Swaps in a nanobody against a bacterial SCP2 domain-containing protein

The target, a bacterial SCP2 domain-containing protein: MAEVKVKEGEELNGLGVILKETMDKNLQDPGKYRAVEKLNASVVIRETSSRVAVTLHFRRGEIEIQNDAIERPTAYQEAGFENLAYISSGQLSPTWALLTGKMRVRGNLLTLLKISRIMVLKG

The starting nanobody, numbered sequentially rather than by an antibody scheme: QLQLVESGGGLVQAGGSMRLSCAASGFTLNDLVGWHRQAPGKQRELVAKILGGYTEVDDSVKGRFTISRDNTKNTVYLQMNSLKVEDTAVYYCAALVNRGTFYTAYWGQGTQVTVSS

The two are predicted to dock like this:
Amino acid sequence: MAEVKVKEGEELNGLGVILKETMDKNLQDPGKYRAVEKLNASVVIRETSSRVAVTLHFRRGEIEIQNDAIERPTAYQEAGFENLAYISSGQLSPTWALLTGKMRVRGNLLTLLKISRIMVLKG
Amino acid sequence: QLQLVESGGGLVQAGGSMRLSCAASGFTLNDLVGWHRQAPGKQRELVAKILGGYTEVDDSVKGRFTISRDNTKNTVYLQMNSLKVEDTAVYYCAALVNRGTFYTAYWGQGTQVTVSS
Repeated sequence: MAEVKVKEGEELNGLGVILKETMDKNLQDPGKYRAVEKLNASVVIRETSSRVAVTLHFRRGEIEIQNDAIERPTAYQEAGFENLAYISSGQLSPTWALLTGKMRVRGNLLTLLKISRIMVLKG
Repeated sequence: QLQLVESGGGLVQAGGSMRLSCAASGFTLNDLVGWHRQAPGKQRELVAKILGGYTEVDDSVKGRFTISRDNTKNTVYLQMNSLKVEDTAVYYCAALVNRGTFYTAYWGQGTQVTVSS
């Protein structure tokens, strides 16, 4: 059973709790797990109003989440809370969010496309 | 000056084919590029996207539309086959461009595609 593990000794912030719940649910789907299974990357996700952030570490089948941003992640994305919620619920596609400026990104775009499979609840 | 210009639209009979082009000037199309369309009275929707060797098309056009890139011409194409009246829309090209820290999206003005029965 795949699940996102919290970094030892941490109590996740509110953004982290929501993201872990969403990803844990998606990782029960073998196809979505396979989409990220071979990924070796770090991804920072930030909510722009509060500046709260988390870092995801993908280590070839193991996924860890921690509070706060690390330096020089493989990829970085940021959006306001409402847009992150719309993306997570499937109401706003990540690609549309990028192309309309509702989400900003830097770093490796392919990494962000791959993880989108586990960041969106499909109902 | 960064610009995207769509071309290739027009009138076509149902069952026909058409190729749209999205040419960039002022920057290189080497990141995410998407084709979108907007039919009368409907919201704009993603039709196809390309990033490097990765392509994806919307289910409504799978098997009929293909997105491709010609780096020598700095152009992305949308090949549309087996066209249906329902494909009638304005087609827009959009690209992500790395402008330093964050990617910025640029949109073309759109090209009309009309499929007659």

All structures and binding effects described here are computed predictions, and none has been measured.

1. The first trial swaps Phe102 to Trp in the binder's CDR3, where the phenyl ring lies against the target's strand residues Tyr76, Glu78, Arg104, Val105 and Arg106. Affinity is expected to stay about the same, so the starting sequence remains the working design. Trp touches the same residues, which suggests that this surface has room for a larger aromatic ring.

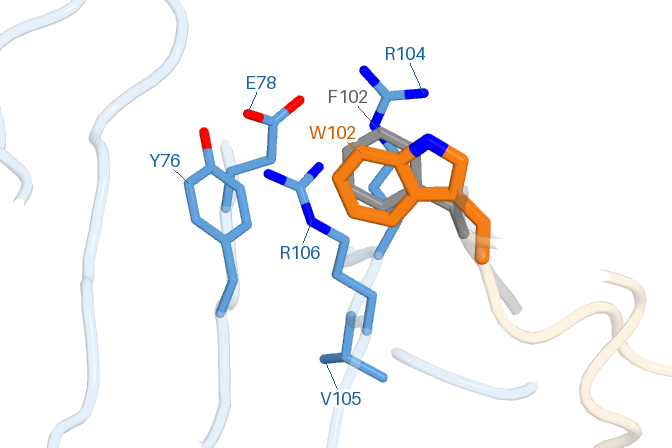
Phe102 to Trp, with the old side chain in gray, the new one in orange, and target Tyr76, Glu78, Arg104, Val105 and Arg106 in blue. Throughout, dashed lines are the polar contacts of just the one model drawn; the text follows the consensus of the predictions, so the two can differ.

2. Next comes Leu96 to His, at a CDR3 position resting on the target's helical Leu98, Leu99 and Leu109. This is expected to reduce affinity sharply, and Leu stays. The variant cannot be placed reliably on the target, so its contacts are unknown. A polar imidazole is probably a poor partner for a patch of leucines.

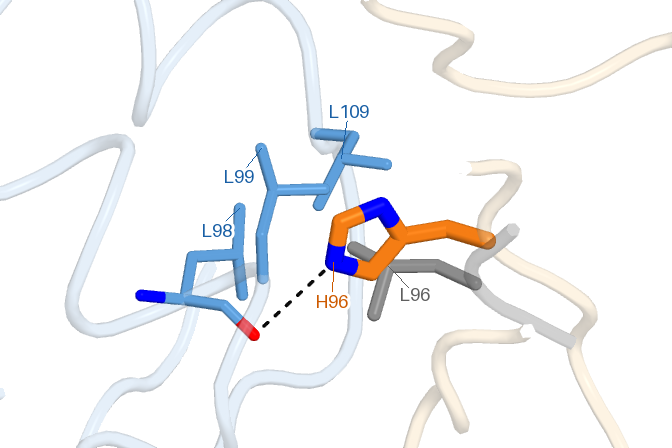
Leu96 to His, with target Leu98, Leu99 and Leu109.

3. In CDR1, Asp31 to Gly removes a side chain that contacts target Leu109. The swap is expected to enhance affinity and enters the working design. Gly only grazes Leu109, and binder Thr101 loses its packing against target Arg106, so added contact does not explain the gain. It may help to take a charge away from a hydrophobic residue, or to give the loop more backbone freedom.

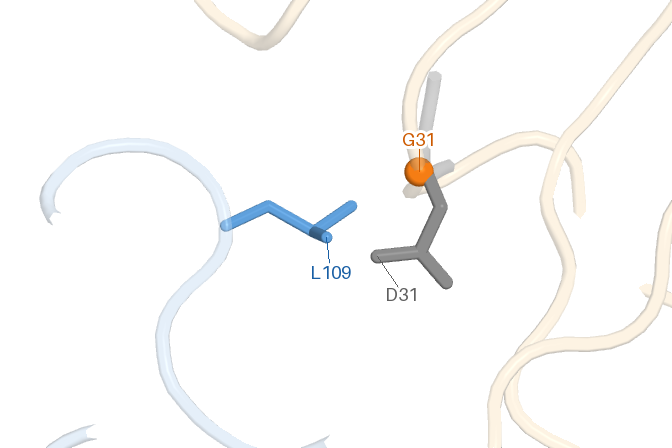
Asp31 to Gly, beside target Leu109.

4. Ala105 to Phe changes a CDR3 residue whose methyl group sits on target Leu99. A large reduction in affinity is expected, so Ala is kept. Phe reaches target Thr100 and Gly101 instead, and binder Leu96 also loses contact with Leu99. The ring seems too big for the space and likely disturbs the packing next to it.

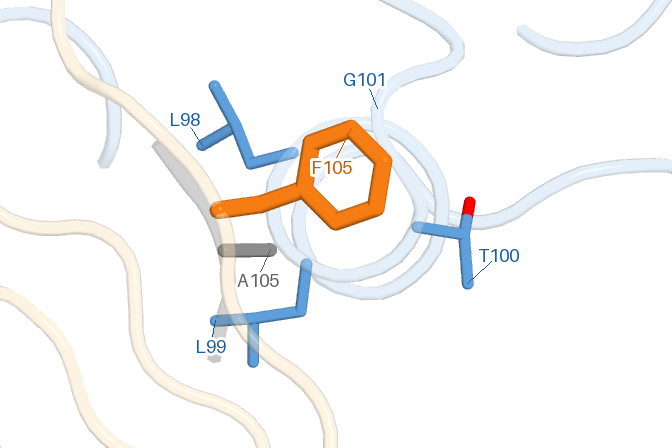
Ala105 to Phe, with target Leu98, Leu99, Thr100 and Gly101.

5. This trial swaps the binder's Phe102 to Thr, replacing the ring that covers target Tyr76, Glu78 and Arg104 through Arg106. It is expected to reduce affinity greatly and is dropped. No dependable bound structure emerges, but a short, polar side chain presumably cannot span the strand surface as a broad ring does.

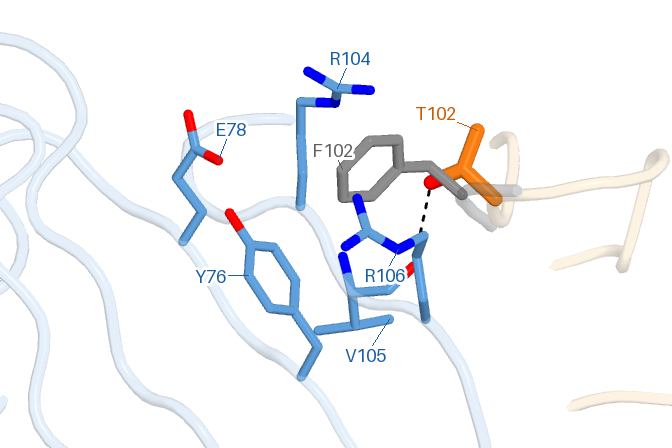
Phe102 to Thr, with target Tyr76, Glu78, Arg104, Val105 and Arg106.

6. With Ala105 to Val, the binder's methyl contact on target Leu99 becomes a branched side chain. The swap is expected to reduce affinity, though less severely than Phe, and Ala remains. Val still touches Leu99, and the binder's framework His36 gains contact with it too, so the contacts alone do not account for the loss. Taken together, Val and Phe suggest a tight space where the penalty grows with size.

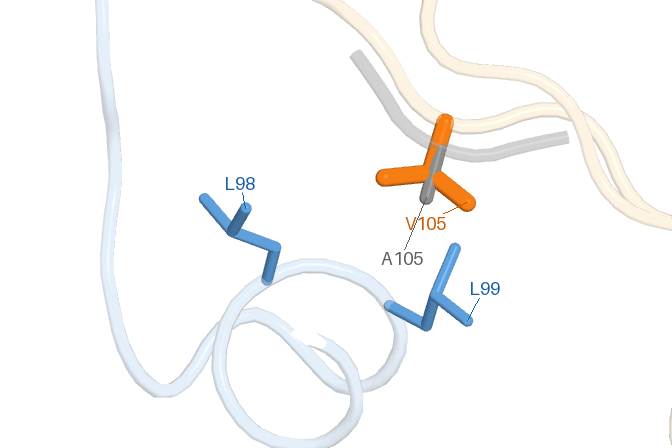
Ala105 to Val, next to target Leu98 and Leu99.

7. Leu96 to Glu alters the CDR3 side chain that, in the working design, lies on target Leu98 and Leu99. Expected affinity falls steeply, and the swap is set aside. Glu reaches both leucines, and binder Thr101 regains contact with target Arg106. The likely cost is stripping water from a carboxylate and placing it against hydrocarbon that offers no compensating partner.

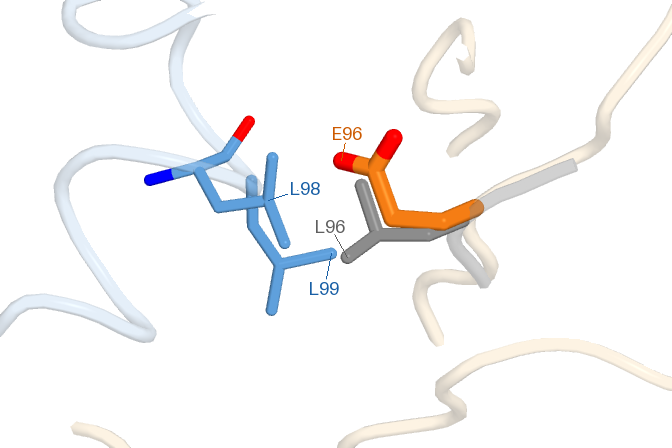
Leu96 to Glu, with target Leu98 and Leu99.

8. Leu96 to Asp puts a shorter acid where the binder's leucine meets target Leu98 and Leu99. This too is expected to reduce affinity strongly, leaving the working design unchanged. Asp keeps both neighbors, while binder Phe102 loses contact with target Glu78. Since shortening the acid brings no rescue, charge seems a likelier problem than length.

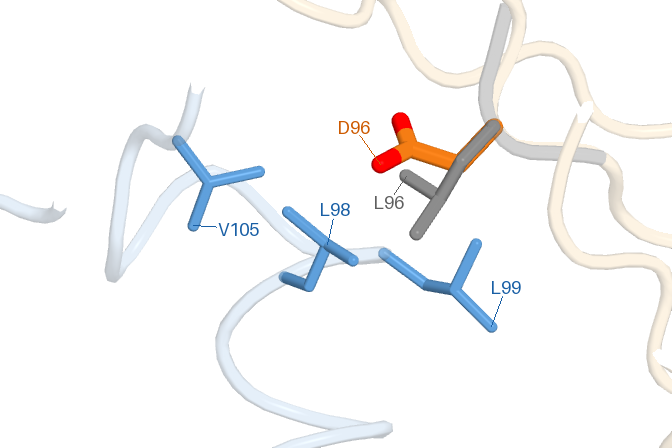
Leu96 to Asp, with target Leu98, Leu99 and Val105.

9. The swap here is Tyr103 to Leu in CDR3. The tyrosine forms a backbone-to-backbone hydrogen bond with target Val105, lies against Val105, Arg106 and Leu109, and hydrogen bonds to the backbone of the target's loop residue Gly107. Affinity is expected to be much reduced, so Tyr stays. The modelled complex is too uncertain to interpret, but Leu has neither the flat ring nor the hydroxyl, and either could matter.

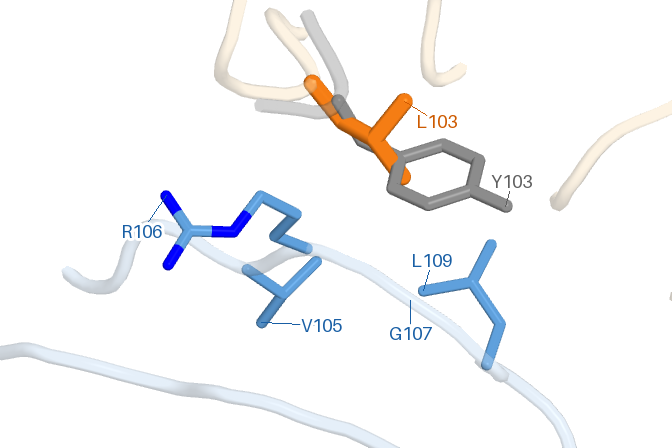
Tyr103 to Leu, with target Val105, Arg106, Gly107 and Leu109.

10. Thr101 to Tyr enlarges a CDR3 residue that only brushes target Val105 and Arg106. Little change in affinity is expected, and the working design keeps Thr. Tyr settles against Arg106 and hydrogen bonds to it through the binder's backbone. These additions may simply be offset by the cost of displacing water and ordering a flexible arginine.

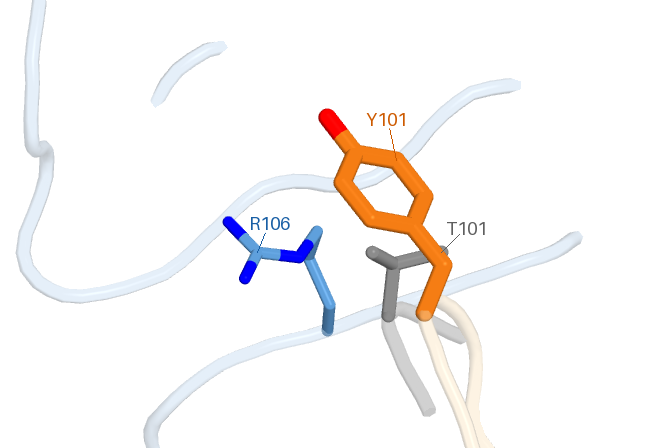
Thr101 to Tyr, beside target Arg106.

11. Leu96 to Arg brings a long, positive side chain to the binder's contact with target Leu98 and Leu99. It is expected to reduce affinity by a wide margin and is not kept. Arg touches target Leu98 and Val105 and hydrogen bonds to the backbones of Leu98 and Met103. Binder Leu32 picks up target Leu99 and binder Trp107 picks up target Thr100, but Leu99 loses its packing with binder Ala105 and its hydrogen bond from Trp107. The new bonds apparently cannot pay for putting a charge in this hydrophobic cluster and rearranging it.

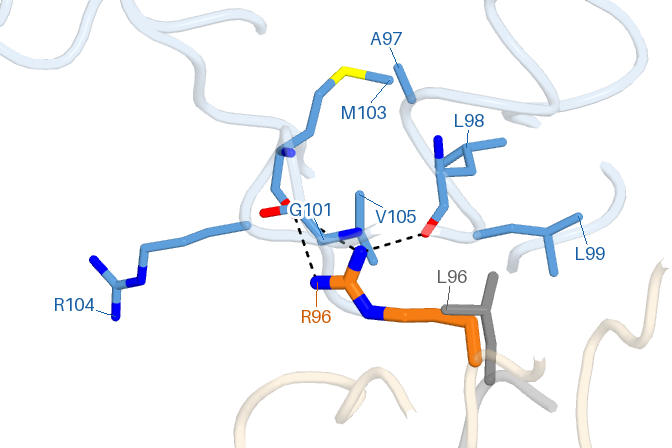
Leu96 to Arg, with target residues including Leu98, Leu99, Met103 and Val105.

12. Phe102 to Trp is tried again, now in a binder carrying Gly31, with Phe still on target Tyr76, Glu78 and Arg104 through Arg106. This time the swap is expected to enhance affinity, and it joins the working design. Trp keeps the same partners, while binder Tyr54 gains contact with target Leu110 and binder Thr101 with target Arg106. The larger ring may cover the strands more fully. Since it made no difference in trial 1, its benefit may depend on Gly31, though the contacts do not show how.

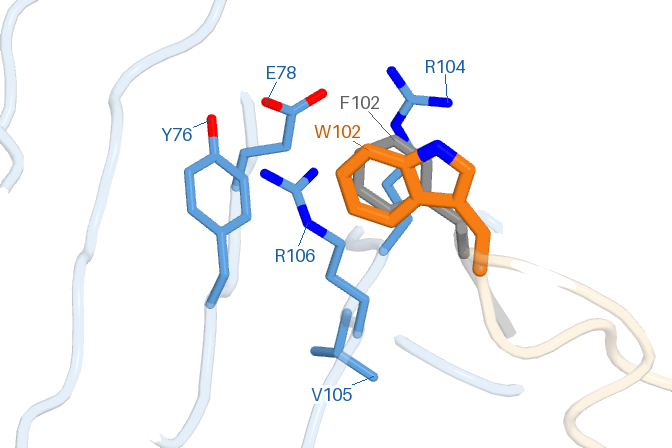
Phe102 to Trp, among target Tyr76, Glu78, Arg104, Val105 and Arg106.

13. Trp102 to Leu exchanges the binder's indole, on that same strand surface, for an aliphatic side chain. The expected result is a large reduction in affinity, so Trp is retained. Leu holds on to target Tyr76 and Arg104 through Arg106 but misses Glu78, while binder His36 gains target Leu99. Alongside the Thr result, this suggests that the site needs a broad aromatic face and that hydrophobicity alone is insufficient.

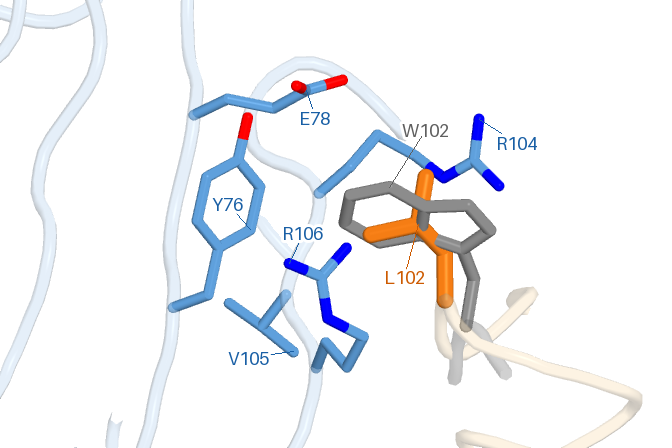
Trp102 to Leu, with target Tyr76, Glu78, Arg104, Val105 and Arg106.

14. Leu96 to Asp returns, now in a binder carrying Trp102, with the leucine still against target Leu98 and Leu99. Once more it is expected to reduce affinity sharply, and Leu stays. Asp contacts only Leu98. Elsewhere, binder Lys49 gains packing with target Thr95, and binder Tyr54 loses target Leu110. The mismatch between a charge and a nonpolar patch probably persists whichever ring occupies binder position 102.

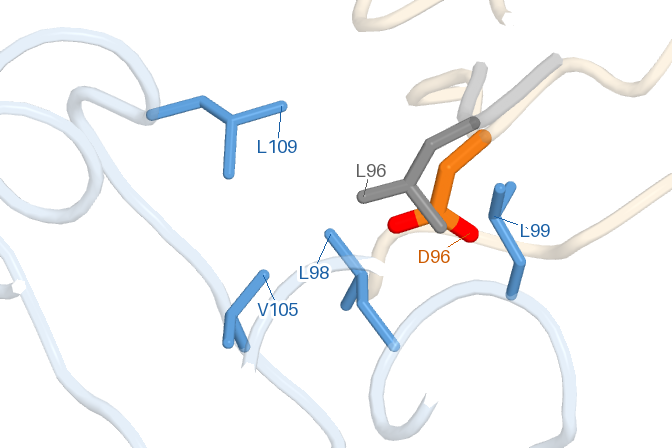
Leu96 to Asp, with target Leu98, Leu99, Val105 and Leu109.

15. Val33 to Thr changes a CDR1 residue that has no consistent contact with the target. Enhanced affinity is expected, and Thr is carried into the working design. It makes no lasting contact either, so the interface offers no direct explanation. Thr keeps the branched shape of Val while trading a methyl for a hydroxyl, which might influence how the neighboring binder loops sit.

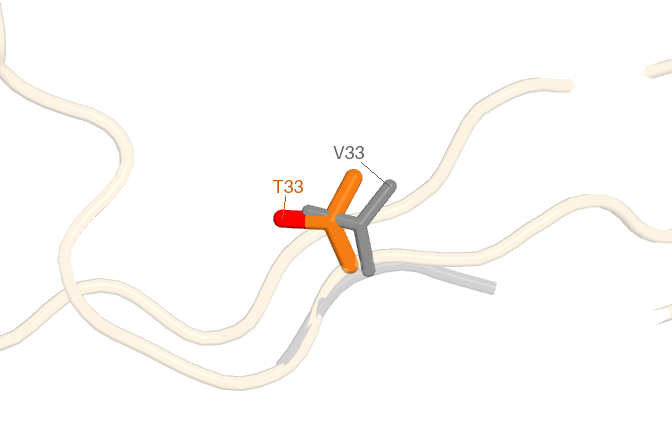
Val33 to Thr, with no target residue near enough to be drawn.

16. Tyr103 to Leu is repeated with Thr33 and Trp102 in the binder. Tyr still lies against target Val105, Arg106 and Leu109 and hydrogen bonds to the backbones of Val105 and Gly107. The swap is expected to reduce affinity greatly and is discarded. Leu preserves the backbone bond and the packing with Val105 and Leu109, and binder His36 gains target Leu99, but the Arg106 contact and the Gly107 bond disappear. Those losses point to the ring and hydroxyl as the likely advantages of Tyr, without separating their contributions.

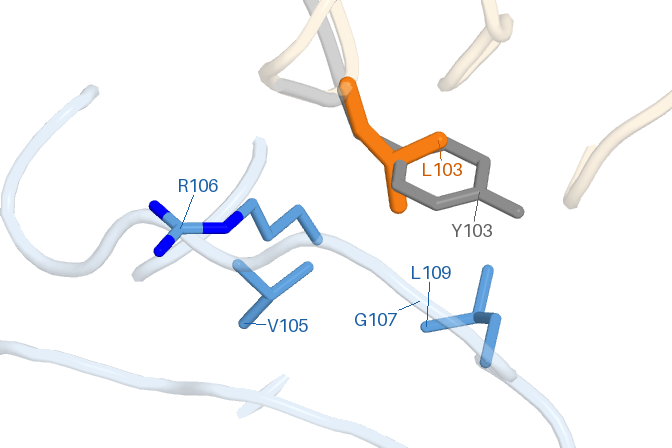
Tyr103 to Leu, beside target Val105, Arg106, Gly107 and Leu109.

The best design overall combines Asp31 to Gly, Val33 to Thr and Phe102 to Trp. Together they are expected to enhance affinity greatly over the start, and the interface is predicted with confidence.

Its sequence: QLQLVESGGGLVQAGGSMRLSCAASGFTLNGLTGWHRQAPGKQRELVAKILGGYTEVDDSVKGRFTISRDNTKNTVYLQMNSLKVEDTAVYYCAALVNRGTWYTAYWGQGTQVTVSS

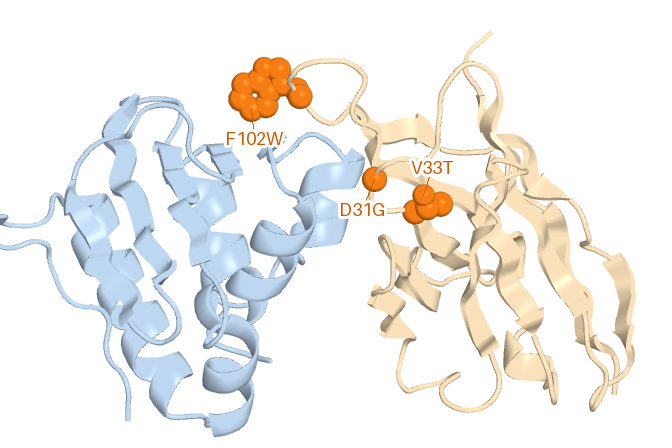
The whole final complex, with the target in pale blue, the binder in pale orange and the side chains that differ from the start as orange spheres.

Against this target, the predictions favor a CDR3 that presents aromatic rings to the strands and closely fitted nonpolar side chains to the helical leucines. Binder position 102 does best with Trp, at least alongside Gly31, covering target Tyr76, Glu78 and Arg104 through Arg106. Position 103 favors Tyr, which combines packing with hydrogen bonds to the target's backbone. Position 96 favors Leu against target Leu98 and Leu99, and position 105 favors the small Ala against Leu99. In CDR1, Gly31 and Thr33 are preferred, probably for indirect reasons.

The rest of the modelled interface was not varied. The binder's framework His36, Arg44 and Trp107 meet target Trp96, its Ala94 and Trp107 meet target Leu99, and its Lys49 hydrogen bonds to target Thr95. Binder Leu32, Leu51 and Tyr54 share the patch formed by target Leu109, Leu110 and Leu113.

The predictions disfavor charged or polar side chains at binder position 96, extra bulk at 105, and loss of the ring at 102 or 103, even when the replacement brings new contacts elsewhere.